Engineer: The target is an ArsR family transcriptional regulator from Planctomycetia: MTAAMSQPSEPSDVPGVDACASYLKALADPHRLQIIRALQQGAMSVSDIALLLELEIANASHHLRVLYHAQIVTTHKEGKFVYYDLNPAFLKSKAASSFDFGCCKFDLRNLE

The starting antibody Fv, with heavy (HC) and light (LC) chains each numbered sequentially, is: VH: EVQLVESGGGLIQPGGSLRLSCAASGLTSYLLFMSWVRQAPGKGLEWVSVIKLEGSARYADSVKGRFTISRDNSKNTLYLQMNSLRAEDTAVYYCARILSAKGSWGQGTLVTVSS VL: DIQMTQSPSSLSASVGDRVTITCQASQDIYKYLNWYQQKPGKAPKLLIYDATSLQTGVPSRFSGSGSGTDFTFTISSLQPEDIATYYCQQSRRLPLTFGQGTRLEIK

The predicted pose of the binder on its target:
């Protein structure tokens, strides 16, 4: 039954507990945090990420899929290649030092 | 587009020290995965060093213990400190960001190590 | 370290000829190989990345093929401006390593 009280303005901007936990789990890895820092510089392919972090391609691909599944990164094609980029839905700007998931903010400033 | 300009090359005696600089423009944040590559006169390209995203460095065996790569992100400048120079270090030194389609190279600075 | 063996070391060809340069890696580098052109006194210029992908602005007469350990660079119809030294370079692992180079001249 969708019989209404007034619609709360917050539910459209604040994810539920399961979504919030999903975002936090995706960020809880040193390599994935390094991937986020790298992507602040621009979209990158899996081979760029693997080289930058000295990971095997399969390992870099795994981490990127985890971030993609949590919607923290997006993909696009340039020619034949898939590039990963930060999802703008969680950032005020590309240079922003924090993610805003609505339910929490994740500060990246001390990760150098 | 990223532009890279090396400086600091010159003539130095064996055993001497020299610091190369690479000024980057077109980047407004971090010097990401920056390398030094050298080319001895008439010879091929030799990778020398890289500074990684987190600030750690890797070096070619030929320069380990003598050369130090560093960066100052506030000045968008990459450095190569070269100590205990040898005649075989004579080369043009390039600053480069070697990534897939998005790499950039400077024009190089000549270091001559000769008595 | 991954050794890159390039051949031939030098090559003379006529304008309009098909030119082929090969590069062999000492271990599997999948497709992570670049080809550079270097003219005297200039920095290397990236022509081909990831073995087969043509860099923006590079003429279509340049091409690359191969994967694993054996790679080929081809100029389909040699032009006078293609006089240069060509290098392969692997991007699979640090340290980044280059082939010895192929000096290309016009007859």
């Amino acid at each position: 039954m969708t019989a209404a009280m007034s619609q709360p303005s917050e539910p459209s901007d604040v994810p539920g507990v399961d979504a919030c936990a999903s975002y936090l789990k995706a960020l809880a890895d040193p390599h994935r945090l390094q991937i986020i820092r790298a992507l602040q510089q621009g979209a990158m392919s899996v081979s760029d990420i693997a080289l930058l972090l000295e990971l095997e391609i399969a390992n870099a691909s795994h981490h990127l899929r985890v971030l993609y599944h949590a919607q923290i990164v997006t993909t696009h094609k340039e020619g034949k290649f898939v590039y990963y980029d930060l999802n703008p839905a969680f950032l005020k700007s590309k240079a922003a030092s924090s993610f805003d998931f609505g339910c929490c903010k994740f500060d990246l400033r001390n990760l150098e | 587009e990223v532009q890279l300009v090396e400086s600091g090359g010159g003539l130095i005696q064996p055993g001497g020290s020299l610091r190369l600089s690479c000024a980057a423009s077109g980047l407004t944040s971090y010097l990401l995965f920056m390398s030094w590559v050298r080319q001895a006169p008439g010879k091929g390209l030799e990778w020398v060093s890289v500074i990684k995203l987190e600030g750690s460095a890797r070096y070619a065996d030929s320069v380990k213990g003598r050369f130090t790569i560093s960066r100052d992100n506030s000045k968008n400048t990459l450095y190569l400190q070269m100590n205990s120079l040898r005649a075989e270090d004579t080369a043009v030194y390039y600053c480069a960001r070697i990534l897939s389609a998005k790499g950039s190279w400077g024009q190089g600075t000549l270091v001559t190590v000769s008595s | 370290d991954i050794q890159m063996t390039q051949s031939p070391s030098s090559l003379s060809a006529s304008v309009g000829d098909r030119v082929t340069i090969t590069c062999q890696a000492s271990q599997d580098i999948y497709k992570y190989l670049n080809w550079y052109q270097q003219k005297p006194g200039k920095a290397p210029k990236l022509l081909i990345y990831d073995a087969t992908s043509l860099q923006t602005g590079v003429p279509s007469r340049f091409s690359g093929s191969g994967s694993g350990t054996d790679f080929t660079f081809t100029i389909s119809s040699l032009q006078p401006e293609d006089i240069a030294t060509y290098y392969c370079q692997q991007s699979r692992r640090l340290p980044l390593t280059f082939g010895q180079g192929t000096r290309l001249e016009i007859k």

Analyst: Every structure and binding outcome here comes from computation rather than experiment.

Engineer: What does HC A101K + LC K31T do?

Analyst: It is predicted to boost binding and becomes the current lead. In CDR-H3, A101 only grazes target Y83, whereas the longer, positive lysine lies against Y83 and forms a salt bridge with target E78. LC 31 in CDR-L1 skims target F81 either way. The lysine seems the likelier cause, though the substitutions are not separated.

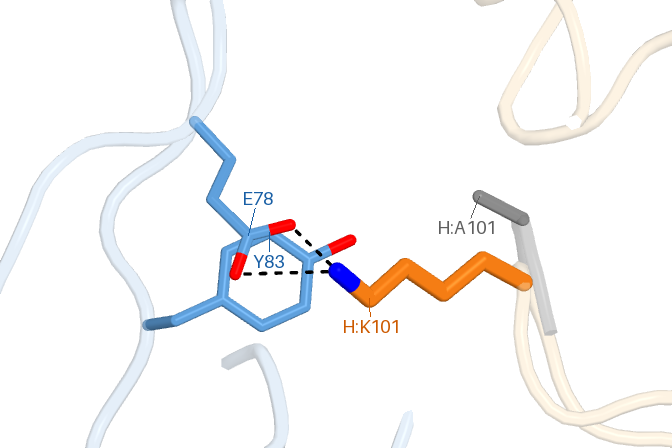
HC A101K near target E78 and Y83, with the old side chain gray, the new one orange and target residues blue. Dashes in these pictures mark polar contacts in a single prediction; a bond that most other predictions lack is treated as absent in the text.

Engineer: And LC Y32F + LC S91R?

Analyst: Predicted binding is stronger, and both join the current lead. Without its hydroxyl, the CDR-L1 ring still rests against target S47 and I57. In CDR-L3, serine hardly reaches target L51, while arginine hydrogen-bonds to target S47 and pairs with D48. Matching that acidic helix residue plausibly helps.

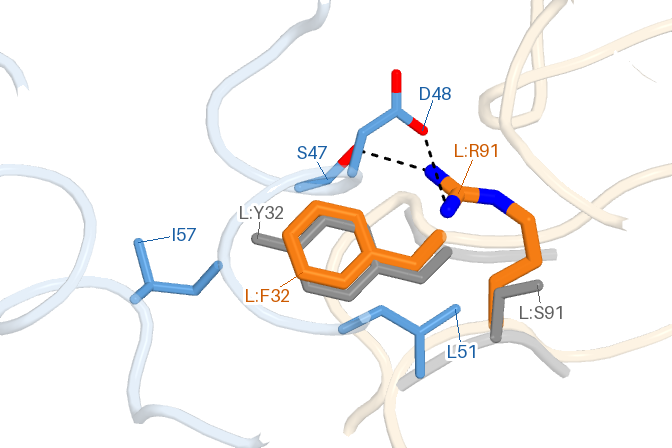
LC Y32F and LC S91R with target S47, D48, L51 and I57.

Engineer: How about HC L32V + LC D50L?

Analyst: It ranks about level, so neither is kept. The shorter valine in CDR-H1 retains target Q41 and trades A38 for L52. In CDR-L2, leucine leans on target F81 just as aspartate does. Nearby contacts come and go with no clear net effect.

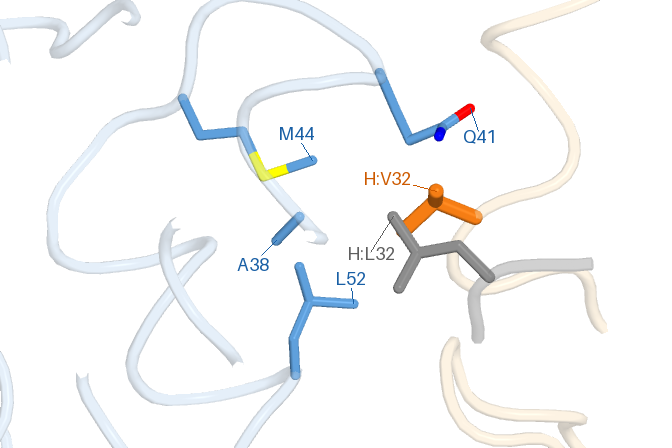
HC L32V with target A38, Q41, M44 and L52.

Engineer: What happens with HC Y30E + LC F32K?

Analyst: Predicted binding is much weaker, and the current lead stays. HC Y30 in CDR-H1 lies along target R37 and hydrogen-bonds to Q41 through its backbone; glutamate holds neither. The LC lysine hydrogen-bonds to target S47 but gives up the hydrophobic I57. Either change could be responsible.

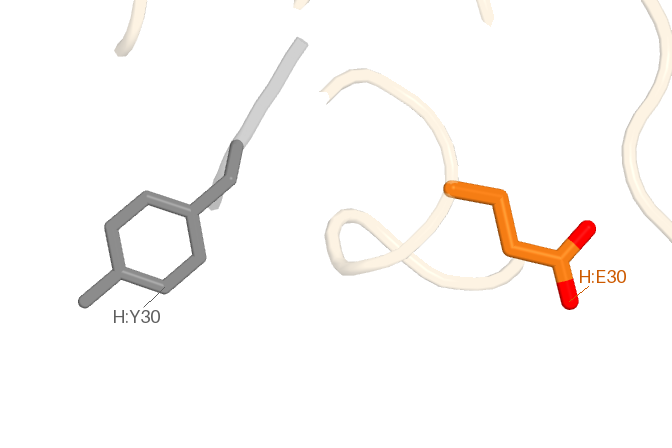
HC Y30E, with the old binder laid onto the new pose and no target residue close enough to draw.

Engineer: And HC K101N + LC R93I?

Analyst: Predicted binding is essentially unchanged, and the mutant is set aside. Asparagine replaces the salt bridge to target E78 with a hydrogen bond and leaves Y83. Isoleucine in CDR-L3 drops the salt bridge to target E56 and only brushes L51. Neither charge pair seems essential.

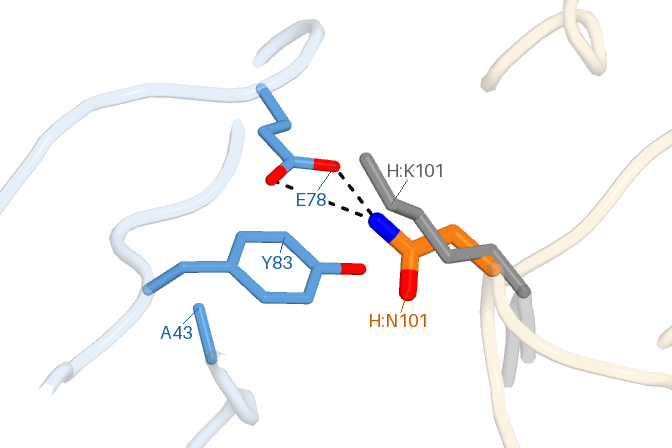
HC K101N with target A43, E78 and Y83.

Engineer: What about LC R91S + LC L94K?

Analyst: This is computed to be strongly unfavorable and is dropped. Returning to serine removes the bonds to target S47 and D48. Further along CDR-L3, leucine touches target L51 and E54, while lysine keeps only L51, a hydrophobic neighbor poorly suited to a charge. The result fits a role for LC R91 without isolating it.

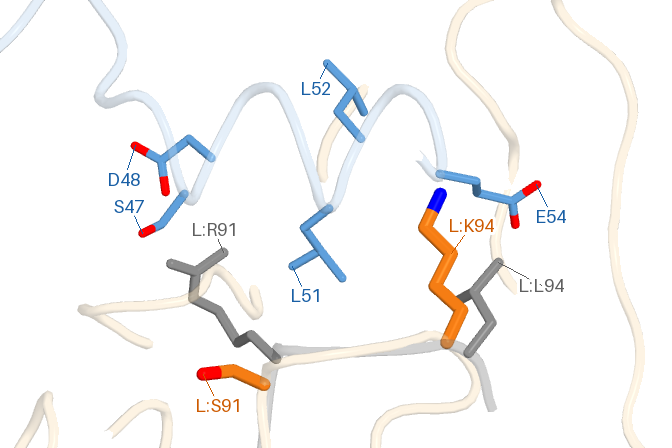
LC R91S and LC L94K with target S47, D48, L51, L52 and E54.

Engineer: How does HC L99Y + HC S100R fare?

Analyst: It ranks worse and is not kept. In CDR-H3, tyrosine retains target L52 and adds M44. However, S100 hydrogen-bonds to target D48, through both backbone and side chain, and to Y83. Arginine loses these bonds and only skirts D48 despite its opposite charge, suggesting that small size matters here.

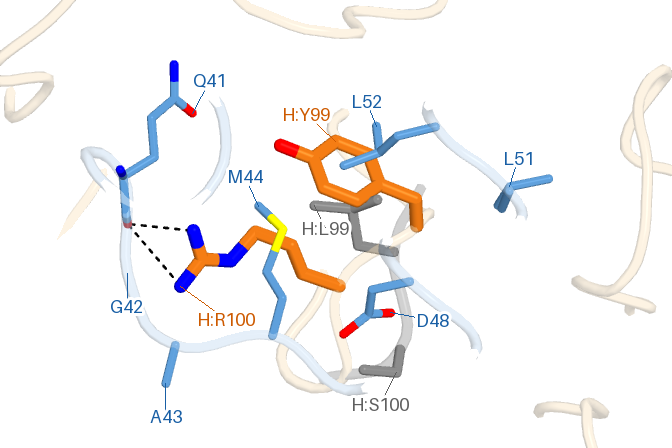
HC L99Y and HC S100R with target Q41, G42, A43, M44, D48, L51 and L52.

Engineer: And HC R97Y + LC Y49D?

Analyst: The ranking hardly moves, so the current lead stands. Tyrosine in CDR-H3 gives up arginine's hydrogen bond to target Q41, merely brushing Q41 and M44. The LC framework tyrosine only grazes target E78 and Y83, and aspartate makes no lasting contact. These interactions appear dispensable in this design.

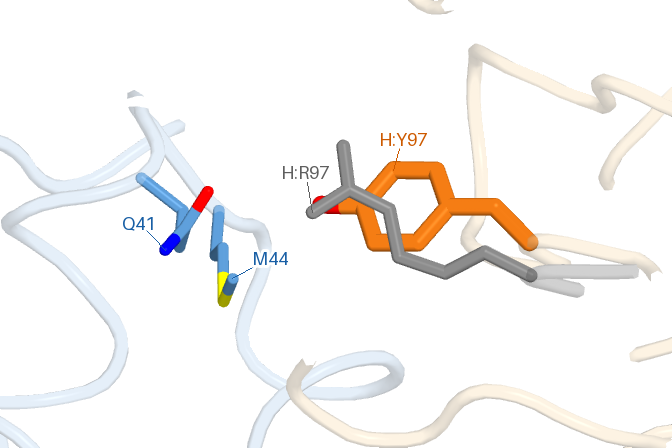
HC R97Y with target Q41 and M44.

Engineer: What does HC L27N + HC K52H do?

Analyst: It is predicted to diminish binding sharply and is discarded. L27 in CDR-H1 scarcely meets target Q41, whereas K52 in CDR-H2 forms a salt bridge with target E54. Shorter, mostly neutral histidine might not sustain that pairing, but the mutant cannot be placed reliably, so the cause is uncertain.

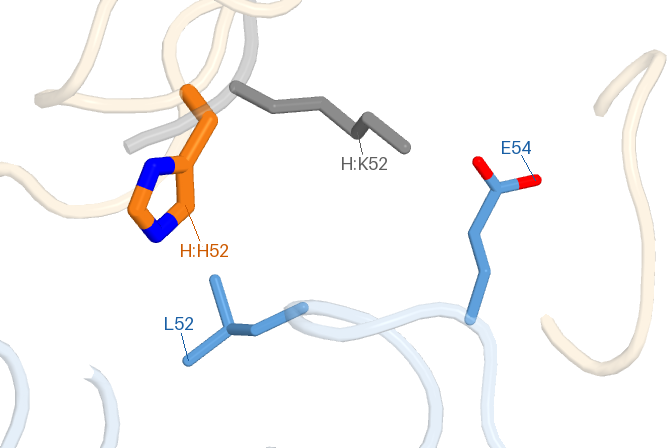
HC K52H, laid onto the earlier design's pose, with target L52 and E54.

Engineer: How about HC S29F + HC K102L?

Analyst: The pair is computed to be favorable and enters the current lead. In CDR-H1, serine has no persistent partner, while phenylalanine rests against target Q40. In CDR-H3, lysine skims target G42 and A43, while leucine settles against G42 and M44, a nonpolar patch that plausibly suits it. LC D50 also gains a hydrogen bond to target S47. The credit cannot be divided.

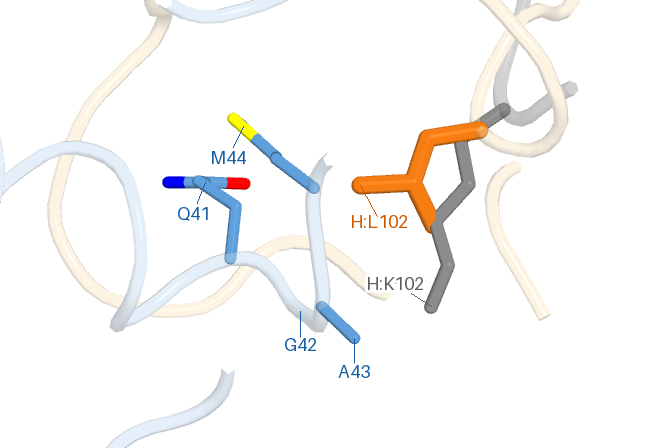
HC K102L with target Q41, G42, A43 and M44.

Engineer: And HC Y30S + HC F33K?

Analyst: It ranks far worse, and neither is adopted. These CDR-H1 substitutions remove the ring beside target R37 and put a charge where phenylalanine covers target L51 and L52. Burying lysine against leucines would be costly, but that is an inference, since the mutant has no dependable binding pose.

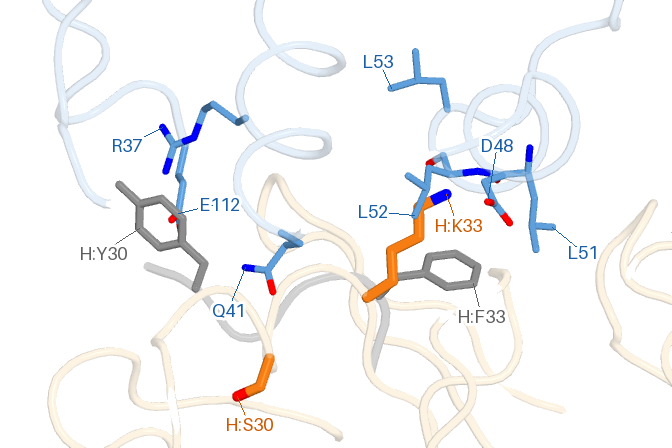
HC Y30S and HC F33K, laid onto the earlier design's pose, with target R37, Q41, D48, L51, L52, L53 and E112.

Engineer: What about HC F29S + HC L99I?

Analyst: Predicted binding is weaker, so the current lead holds. Serine exchanges the ring's contact with target Q40 for a hydrogen bond to Q41. Isoleucine keeps target D48 and L52 and adds M44, but neighboring HC S100 loses its bond to target Y83. The lost ring or a shifted CDR-H3 could explain the decline.

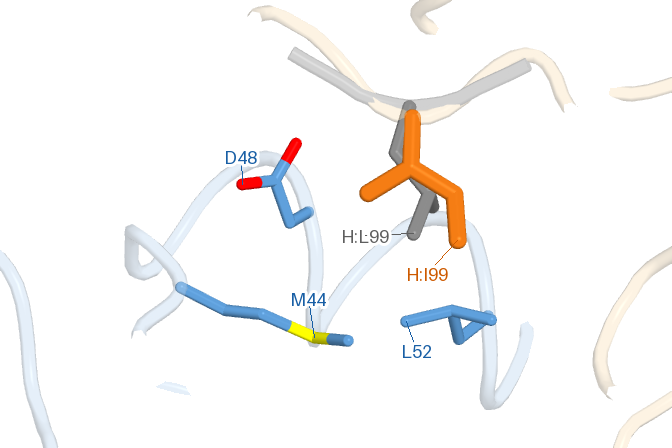
HC L99I with target M44, D48 and L52.

Engineer: And HC L32I + LC F32V?

Analyst: No real change in binding is predicted, and neither is carried forward. Isoleucine meets target A38 and Q41 as leucine does. Valine keeps target S47 but falls short of I57, so the LC ring seems replaceable by a smaller nonpolar group.

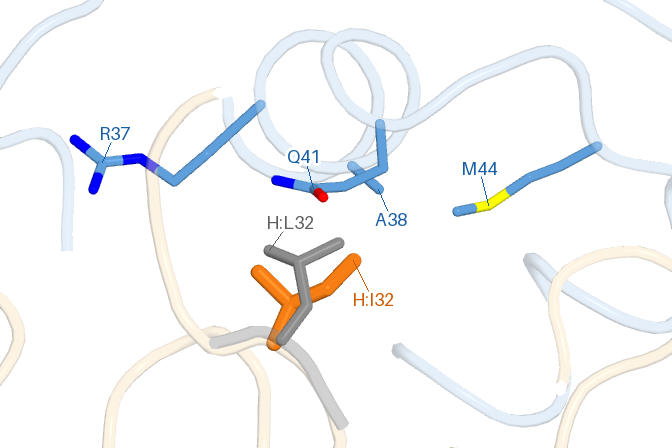
HC L32I with target R37, A38, Q41 and M44.

Engineer: How does HC Y30D + LC S53T fare?

Analyst: It is computed to be about neutral and is left out. Aspartate keeps the backbone bond to target Q41 and forms a salt bridge with R37, though it sits near the like charge of target E112. That may offset the ring's loss, so tyrosine is apparently not required. LC 53 in CDR-L2 stays at the fringe of target E78 and F81.

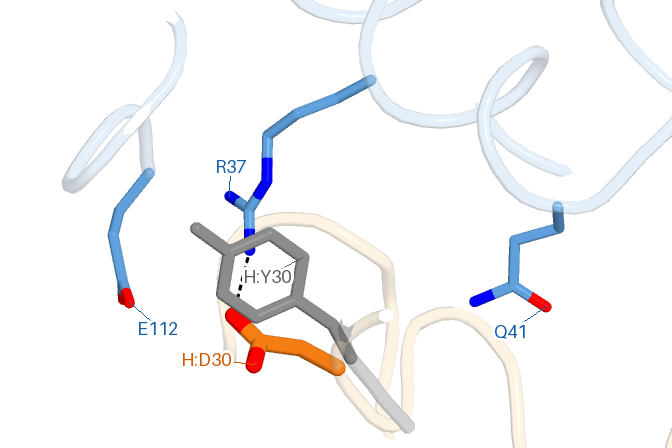
HC Y30D with target R37, Q41 and E112.

Engineer: What happens with LC F32V + LC Q55H?

Analyst: It ranks alongside the current lead, which remains. Valine again retains target S47 without I57, and LC 55 in CDR-L2 has no regular target partner as either residue. HC F29 leaves target Q40 while HC Y30 gains a hydrogen bond there, perhaps compensating.

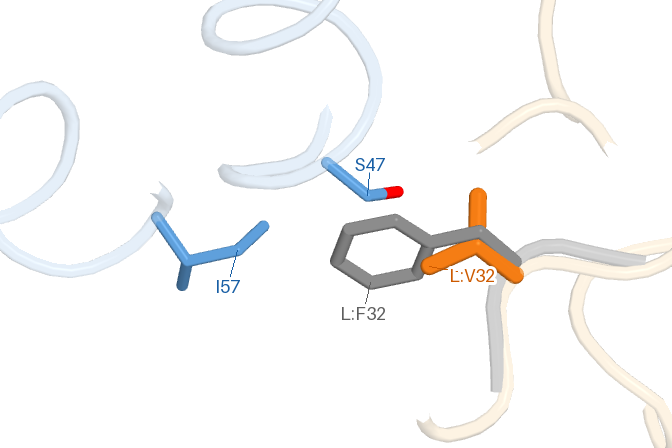
LC F32V with target S47 and I57.

Engineer: And HC L32I + LC S53T?

Analyst: Predicted binding stays much the same, and the mutant is not retained. Isoleucine preserves the contacts with target A38 and Q41, and threonine only brushes target F81. Both conservative substitutions appear tolerated.

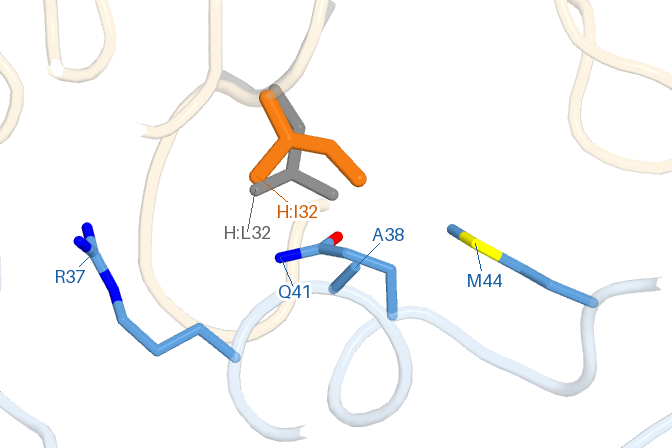
HC L32I beside target R37, A38, Q41 and M44.

Engineer: Which design comes out best overall?

Analyst: The one carrying HC S29F + HC A101K + HC K102L + LC K31T + LC Y32F + LC S91R. It ranks far better than the start, with moderate confidence in its predicted interface: VH: EVQLVESGGGLIQPGGSLRLSCAASGLTFYLLFMSWVRQAPGKGLEWVSVIKLEGSARYADSVKGRFTISRDNSKNTLYLQMNSLRAEDTAVYYCARILSKLGSWGQGTLVTVSS VL: DIQMTQSPSSLSASVGDRVTITCQASQDIYTFLNWYQQKPGKAPKLLIYDATSLQTGVPSRFSGSGSGTDFTFTISSLQPEDIATYYCQQRRRLPLTFGQGTRLEIK

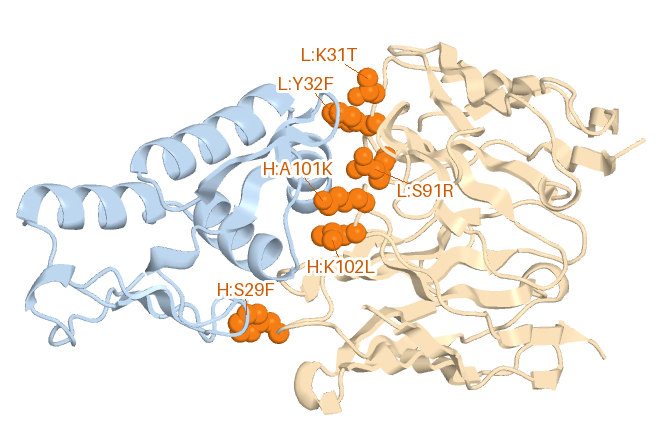
The final complex, with the target pale blue, the binder pale orange and side chains that differ from the start as orange spheres.

Engineer: So what does this target want from a binder?

Analyst: The predictions favor nonpolar cover bordered by well-placed polar partners, though paired substitutions leave individual roles inferred. Target L51 and L52 take hydrophobic side chains from HC F33, HC L99, LC L94 and LC L96. HC L102 covers target G42 and M44, and HC F29 meets Q40.

Target D48 is served by arginine at LC 91 and a small hydrogen-bonding serine at HC 100. Positive HC K52 and HC R58 pair with target E54, and LC R92 with E56. Target E78 accepts lysine or asparagine at HC 101. There is latitude at HC 32 among aliphatic residues, at LC 32 for phenylalanine or valine, and at HC 30 for tyrosine or aspartate facing target R37.

The predictions argue against lysine at HC 33, LC 32 or LC 94, a bulky residue at HC 100, losing the positive side chains at LC 91 or HC 52, and HC 30 replacements that abandon target R37 and Q41.